Editing an antibody Fv against UPF0102 protein C4546_03240

The binder covers a helix, the loop that follows it, and neighbouring strands and loops of UPF0102 protein C4546_03240, from the Parcubacteria group. Structures and outcomes alike are computed rather than measured, so read every binding effect as a prediction.

Target: MFGRPISFCLGFSEINVGKTQIQGQRGEKLAAEYLQKQGLKIIAKNVRTPFGELDLVCKKGANWIFVEVKARNSKTFGNPEDALLGNKLGRLKQSIDWFVSTRNLSQAYQLDALLIENPEKAPKFLWLKNIS

Starting design: VH: QVQLQQSDAELVKPGASVKISCKASGYTSTNYAMHWVKQKPEQGLEWIGYIYFFNGLTKYNEKFKGKATLTADKSSSTAYMQLNSLTSEDSAVYFCKMPILLYWGQGTTLTVSS VL: DIVMTQSQKFMSTSLGNRVSVTCKASQNVEEFLAWFQQKPGQSPKTLIYSADDRASGVPDRFTGSGSGTDFTLTINNVQSEDLAEYFCQQSFSDTQTFGGGTKLEIK

Numbering runs sequentially along each chain. Binder residues are marked VH or VL, and each mutant is made from the running best and compared with it.

1. The edits are L to M at VH position 57 and D to W at VL position 53, which touch target P50 and A62 respectively. Introduce both and what you get is no predicted shift in binding. Each replacement keeps the same partner, suggesting that the extra bulk of tryptophan finds little use. The starting design remains the running best.

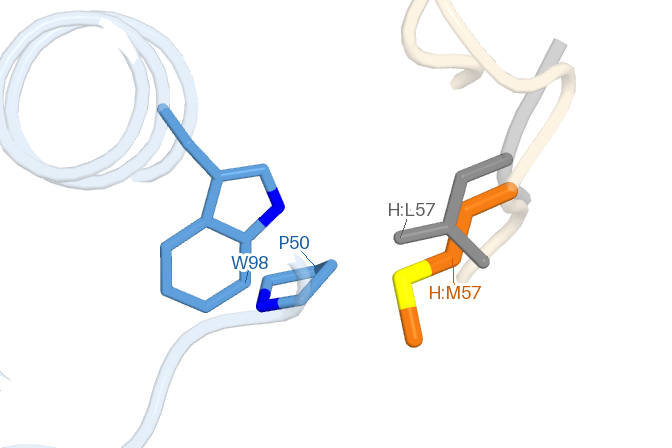
L to M at VH position 57, with the old side chain in gray, the new one in orange, and target P50 and W98 in blue. Here and below, any dashes link polar atoms that lie close in one sampled model; the text goes by what most predictions agree on, which may be fewer bonds.

2. The edit is Y to R at VH position 52, where tyrosine rests against target F51 and W98. Probably, it leaves the binder holding the target far less tightly. No reliable pose emerges. A flexible, charged side chain is plausibly a poor substitute for a ring beside these aromatic residues.

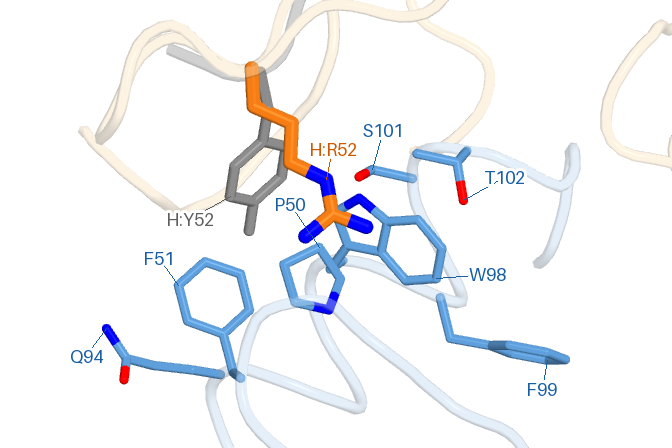
Y to R at VH position 52, overlaid on the earlier pose near target F51 and W98.

3. VH A33 lies against target S101 and hydrogen-bonds to it through the backbone. It is through A to S at this position that the binder is modified, and its predicted affinity falls sharply. The model cannot place the mutant with confidence. Since serine adds only a hydroxyl, the site may have very little spare room.

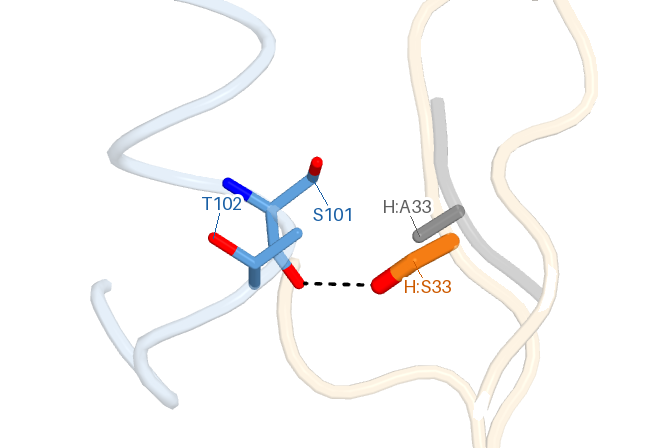
A to S at VH position 33, with target S101 and T102.

4. This mutant pairs P to E at VH position 99 with S to R at VL position 50. The proline touches target N104, while the serine hydrogen-bonds to target K59 and W64. The pair is evaluated for binding, and the computed call is strongly unfavorable. No dependable pose is found. Either large, charged side chain could be responsible.

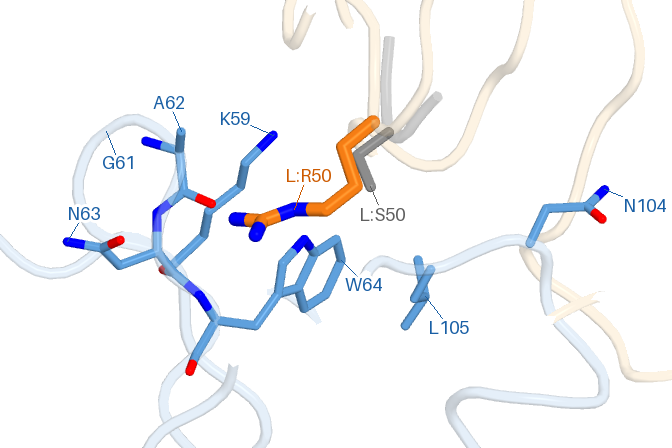
S to R at VL position 50, overlaid on the earlier pose near target K59 and W64.

5. Consider I to P at VH position 100, where isoleucine contacts target S101 and Q107. The binder is predicted to outperform the running best, and the edit is carried forward. Proline keeps both partners, while VH Y27 reaches target Q107, VH N55 reaches target F51, and VH N31 hydrogen-bonds to target D97. Its ring may hold CDR-H3 in a shape that seats the other loops better.

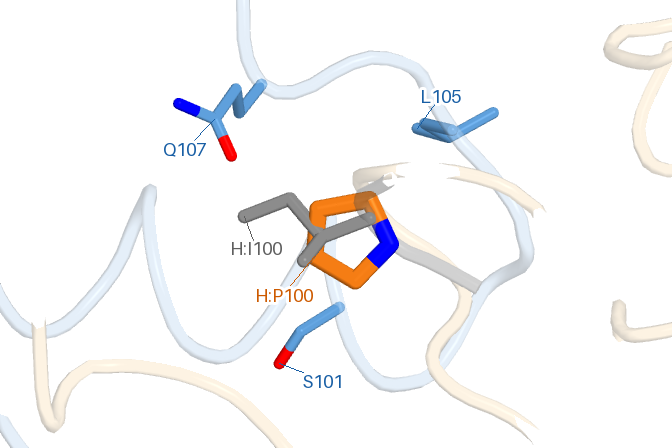
I to P at VH position 100, with the old binder overlaid on the new pose near target S101, L105 and Q107.

6. The edits are P to N at VH position 99, which touches target N104, and L to Q at VH position 102, which has no steady contact. Introduce both and what you get is a predicted improvement in binding, so this becomes the running best. Both amides hydrogen-bond to target N104, and VH N99 also bonds to the backbone of target S101. VH P100 gains target V100, although the VH Y27 contact and VH N31 hydrogen bond disappear. Amides both donate and accept hydrogen bonds, which likely suits this polar site, but neither edit can be credited alone.

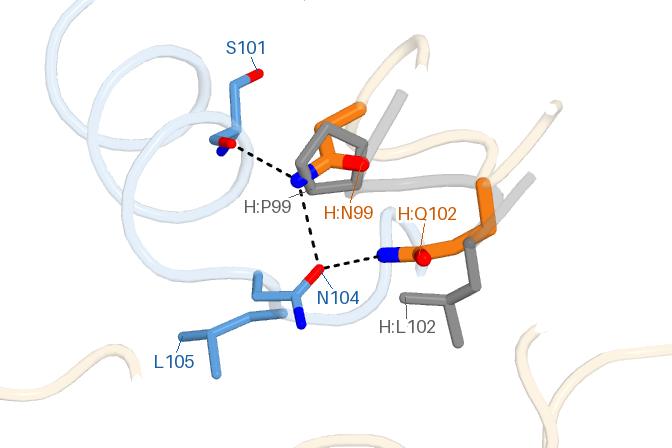
P to N at VH position 99 and L to Q at VH position 102, with target S101, N104 and L105.

7. The edit is S to L at VL position 50, the hydrogen-bonding partner of target K59 and W64. Probably, it leaves the binder gripping the target less tightly. Leucine touches target I43, K59, W64 and L105, but both hydrogen bonds vanish, as does that between VH Q102 and target N104. Broader packing apparently cannot replace the fit of a small polar residue.

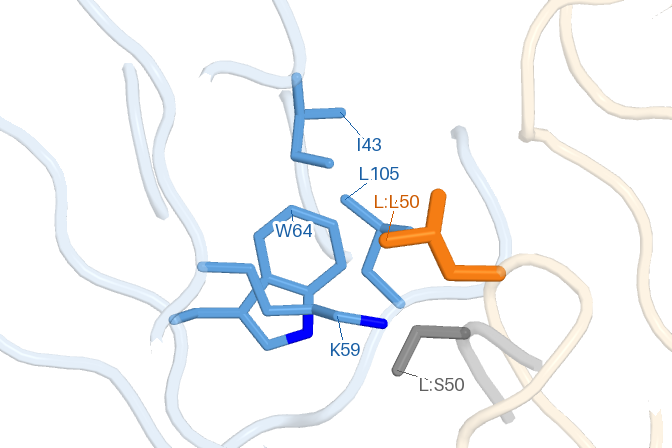
S to L at VL position 50, with target I43, K59, W64 and L105.

8. VH N31 rests on target D97, and VL D53 on target A62. The binder is modified through N to K at VH position 31 and D to T at VL position 53, and its predicted affinity holds steady. Lysine only grazes target Q94 and D97, and threonine only grazes target K59 and A62. The original contacts probably contribute little.

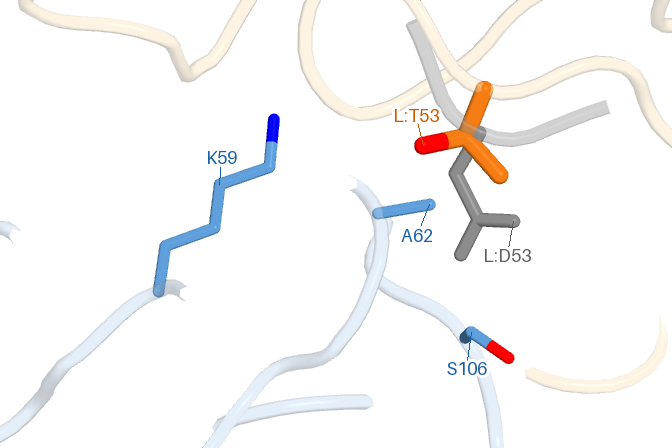
D to T at VL position 53, with target K59, A62 and S106.

9. This mutant combines F to E at VH position 54, which contacts target F51 and Q94, with F to M at VL position 92, whose backbone bonds to target R103. The computed call on binding is neutral. Glutamate still touches target F51 and hydrogen-bonds to target Q94, while methionine preserves the backbone bond. Neither ring appears essential.

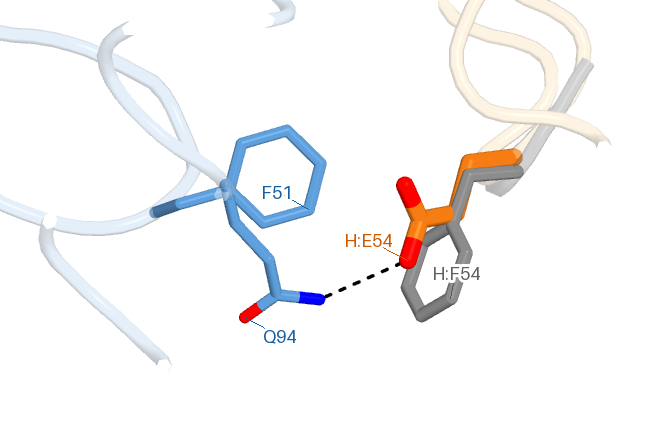
F to E at VH position 54, with target F51 and Q94.

10. Consider N to K at VH position 31 alone, replacing the asparagine beside target D97. The binder is expected to perform like the running best. Lysine again merely brushes target Q94 and D97. It forms no salt bridge, showing that a nearby opposite charge does not guarantee one.

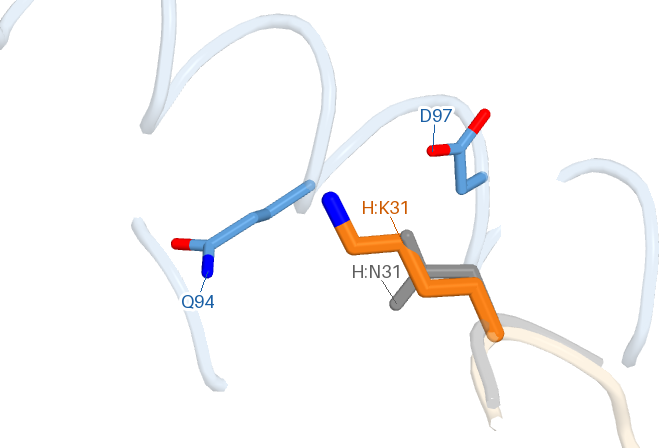
N to K at VH position 31, with target Q94 and D97.

11. The edits are Y to L at VH position 32 and A to P at VH position 33. The tyrosine skims target S101, and the alanine sits against it. Introduce both and what you get is a steep predicted decline in binding. Leucine skims target D97 and proline still touches target S101. However, VH H35 trades its bond to the target S101 backbone for one to the side chain and loses target T102, suggesting a disturbed fit along the helix.

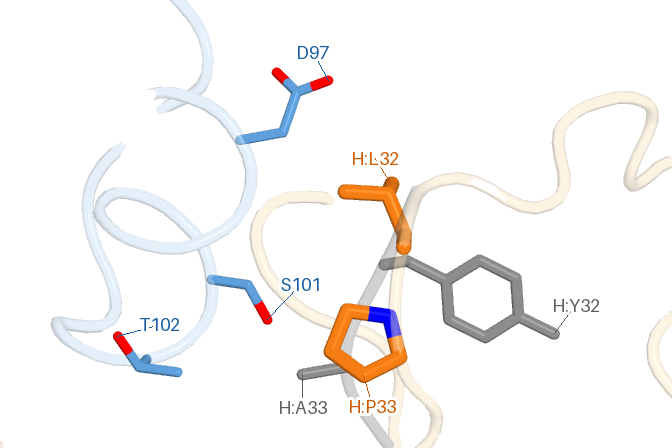
Y to L at VH position 32 and A to P at VH position 33, with target D97, S101 and T102.

12. The edits are N to T at VH position 55, which touches target F51, and E to Y at VL position 31, which forms salt bridges with target K41 and K59. Probably, they leave the binder holding the target just as tightly. Threonine keeps its partner, and tyrosine spreads across target K41, I43, K59 and W64. This packing may offset the loss of the salt bridges and of the VL S50 backbone bond to target K59.

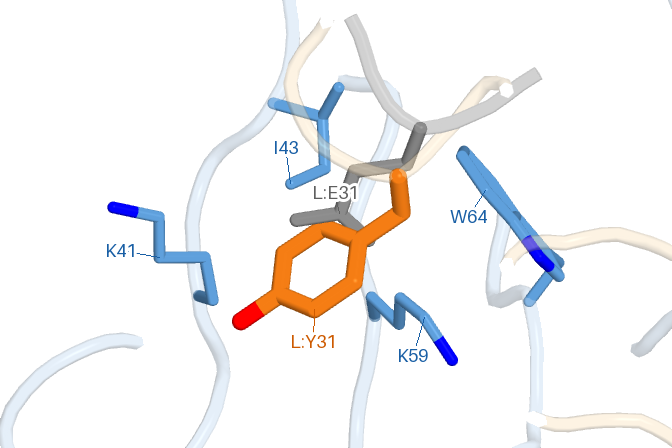
E to Y at VL position 31, with target K41, I43, K59 and W64.

13. VH Y52 contacts target F51 and W98, and VH P100 contacts target V100, S101 and Q107. The binder is modified through Y to D at position 52 and P to A at position 100, and its predicted affinity drops greatly. Aspartate scarcely reaches target W98, and alanine scarcely reaches target L105. Two packing sites are stripped together, so their shares of the loss are unknown.

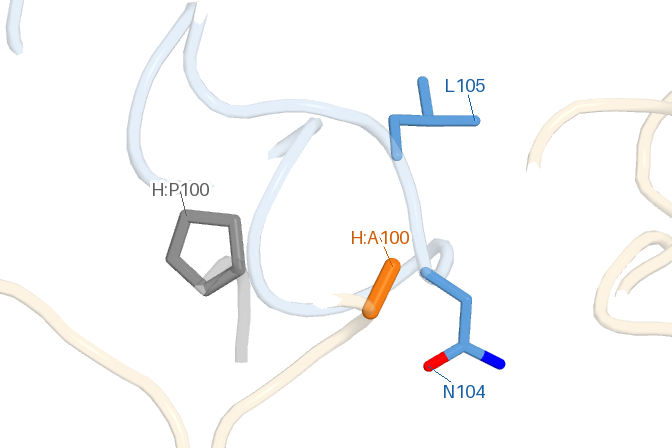
P to A at VH position 100, with the old binder overlaid on the new pose near target N104 and L105.

14. The edit is F to P at VH position 54, removing the ring beside target F51 and Q94. The computed call on binding is neutral. Proline makes no lasting contact, while VH N31 regains its hydrogen bond to target D97. As with glutamate here, the inference is that phenylalanine is dispensable.

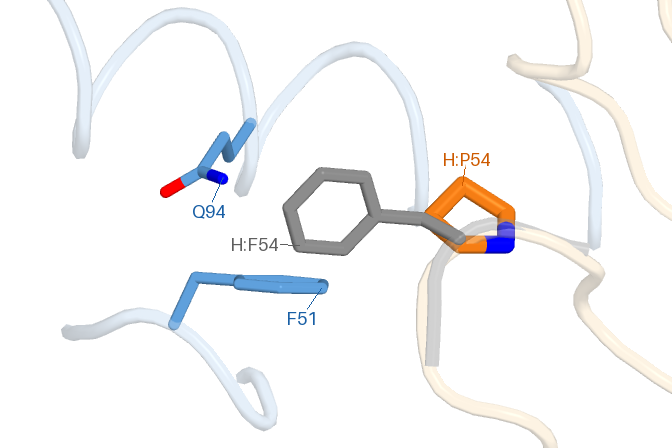
F to P at VH position 54, with target F51 and Q94.

15. Consider A to P at VH position 33 alone, against target S101. The binder is predicted to underperform the running best by a wide margin. Proline keeps that contact, but VH H35 again loses target T102 and its bond to the target S101 backbone. This edit is enough to account for mutant 11. Together with the serine result, it suggests a snug site that resists anything larger than alanine.

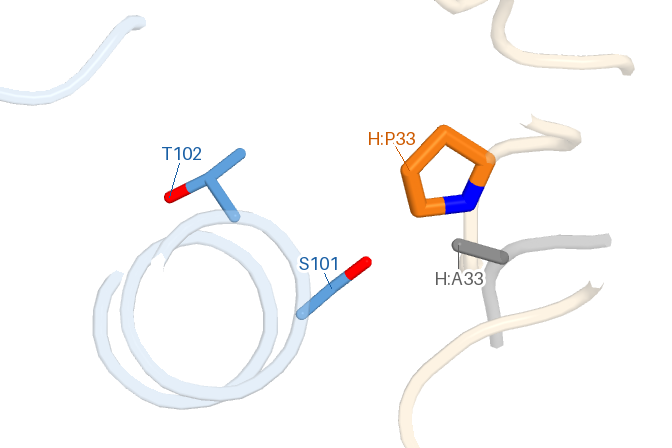
A to P at VH position 33, with target S101 and T102.

16. The edit is Y to L at VH position 52, against target F51 and W98. Introduce it and what you get is a predicted decline in binding. Leucine touches both residues, though VH N55 loses target F51. The drop is milder than with arginine, suggesting that a hydrophobic side chain partly replaces tyrosine but lacks its broad, flat face.

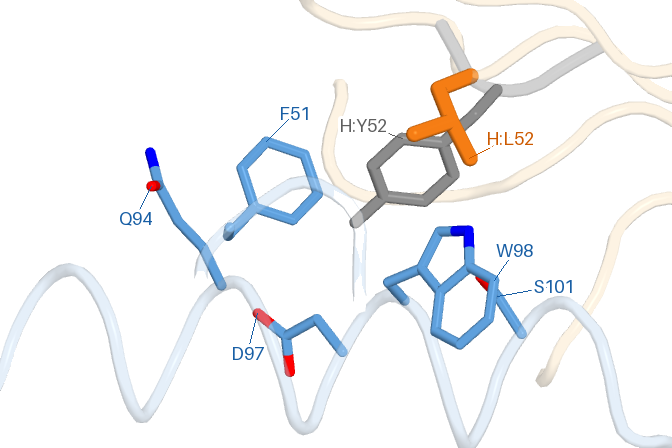
Y to L at VH position 52, with target F51, Q94 and W98.

17. The edit is F to H at VL position 92, whose backbone hydrogen-bonds to target R103. Probably, it leaves the binder attached just as tightly. Histidine preserves the bond, as methionine does, presumably because a main-chain contact depends little on the side chain.

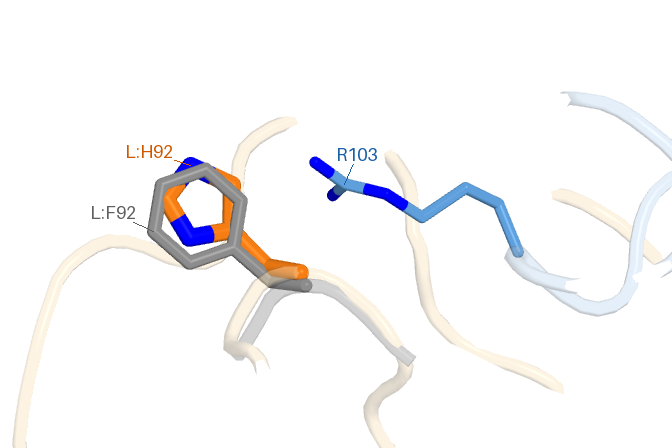
F to H at VL position 92, with target R103.

The overall best is mutant 6, which carries P to N at position 99, I to P at position 100 and L to Q at position 102, all in CDR-H3 of VH. Its modelled interface is confident, and it is predicted to bind far better than the starting design.

Final design: VH: QVQLQQSDAELVKPGASVKISCKASGYTSTNYAMHWVKQKPEQGLEWIGYIYFFNGLTKYNEKFKGKATLTADKSSSTAYMQLNSLTSEDSAVYFCKMNPLQYWGQGTTLTVSS VL: DIVMTQSQKFMSTSLGNRVSVTCKASQNVEEFLAWFQQKPGQSPKTLIYSADDRASGVPDRFTGSGSGTDFTLTINNVQSEDLAEYFCQQSFSDTQTFGGGTKLEIK

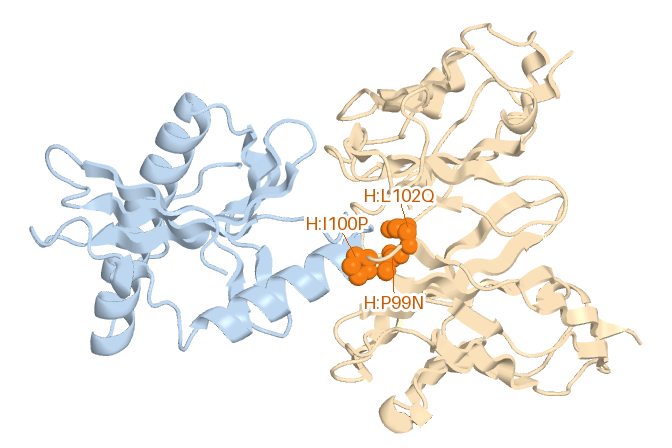
The final complex, with the target in pale blue, the binder in pale orange, and side chains that differ from the start as orange spheres.

The predictions favor a close fit around target S101 to N104: alanine at VH 33, proline at VH 100, and neutral amides at VH 99 and 102, tested as a pair. They also favor tyrosine at VH 52 against target F51 and W98, and a small hydrogen-bonding serine at VL 50 beside target K59 and W64. VH H35 and K97 and VL F32, Q89, S91 and Q96 supply further contacts, but none is tested by an edit.

VH 31, 54, 55 and 57 and VL 31, 53 and 92 accept the replacements tried, without predicted gain. The changes to avoid, by these predictions, are enlarging VH 33, replacing the ring at VH 52, and putting bulk at VL 50.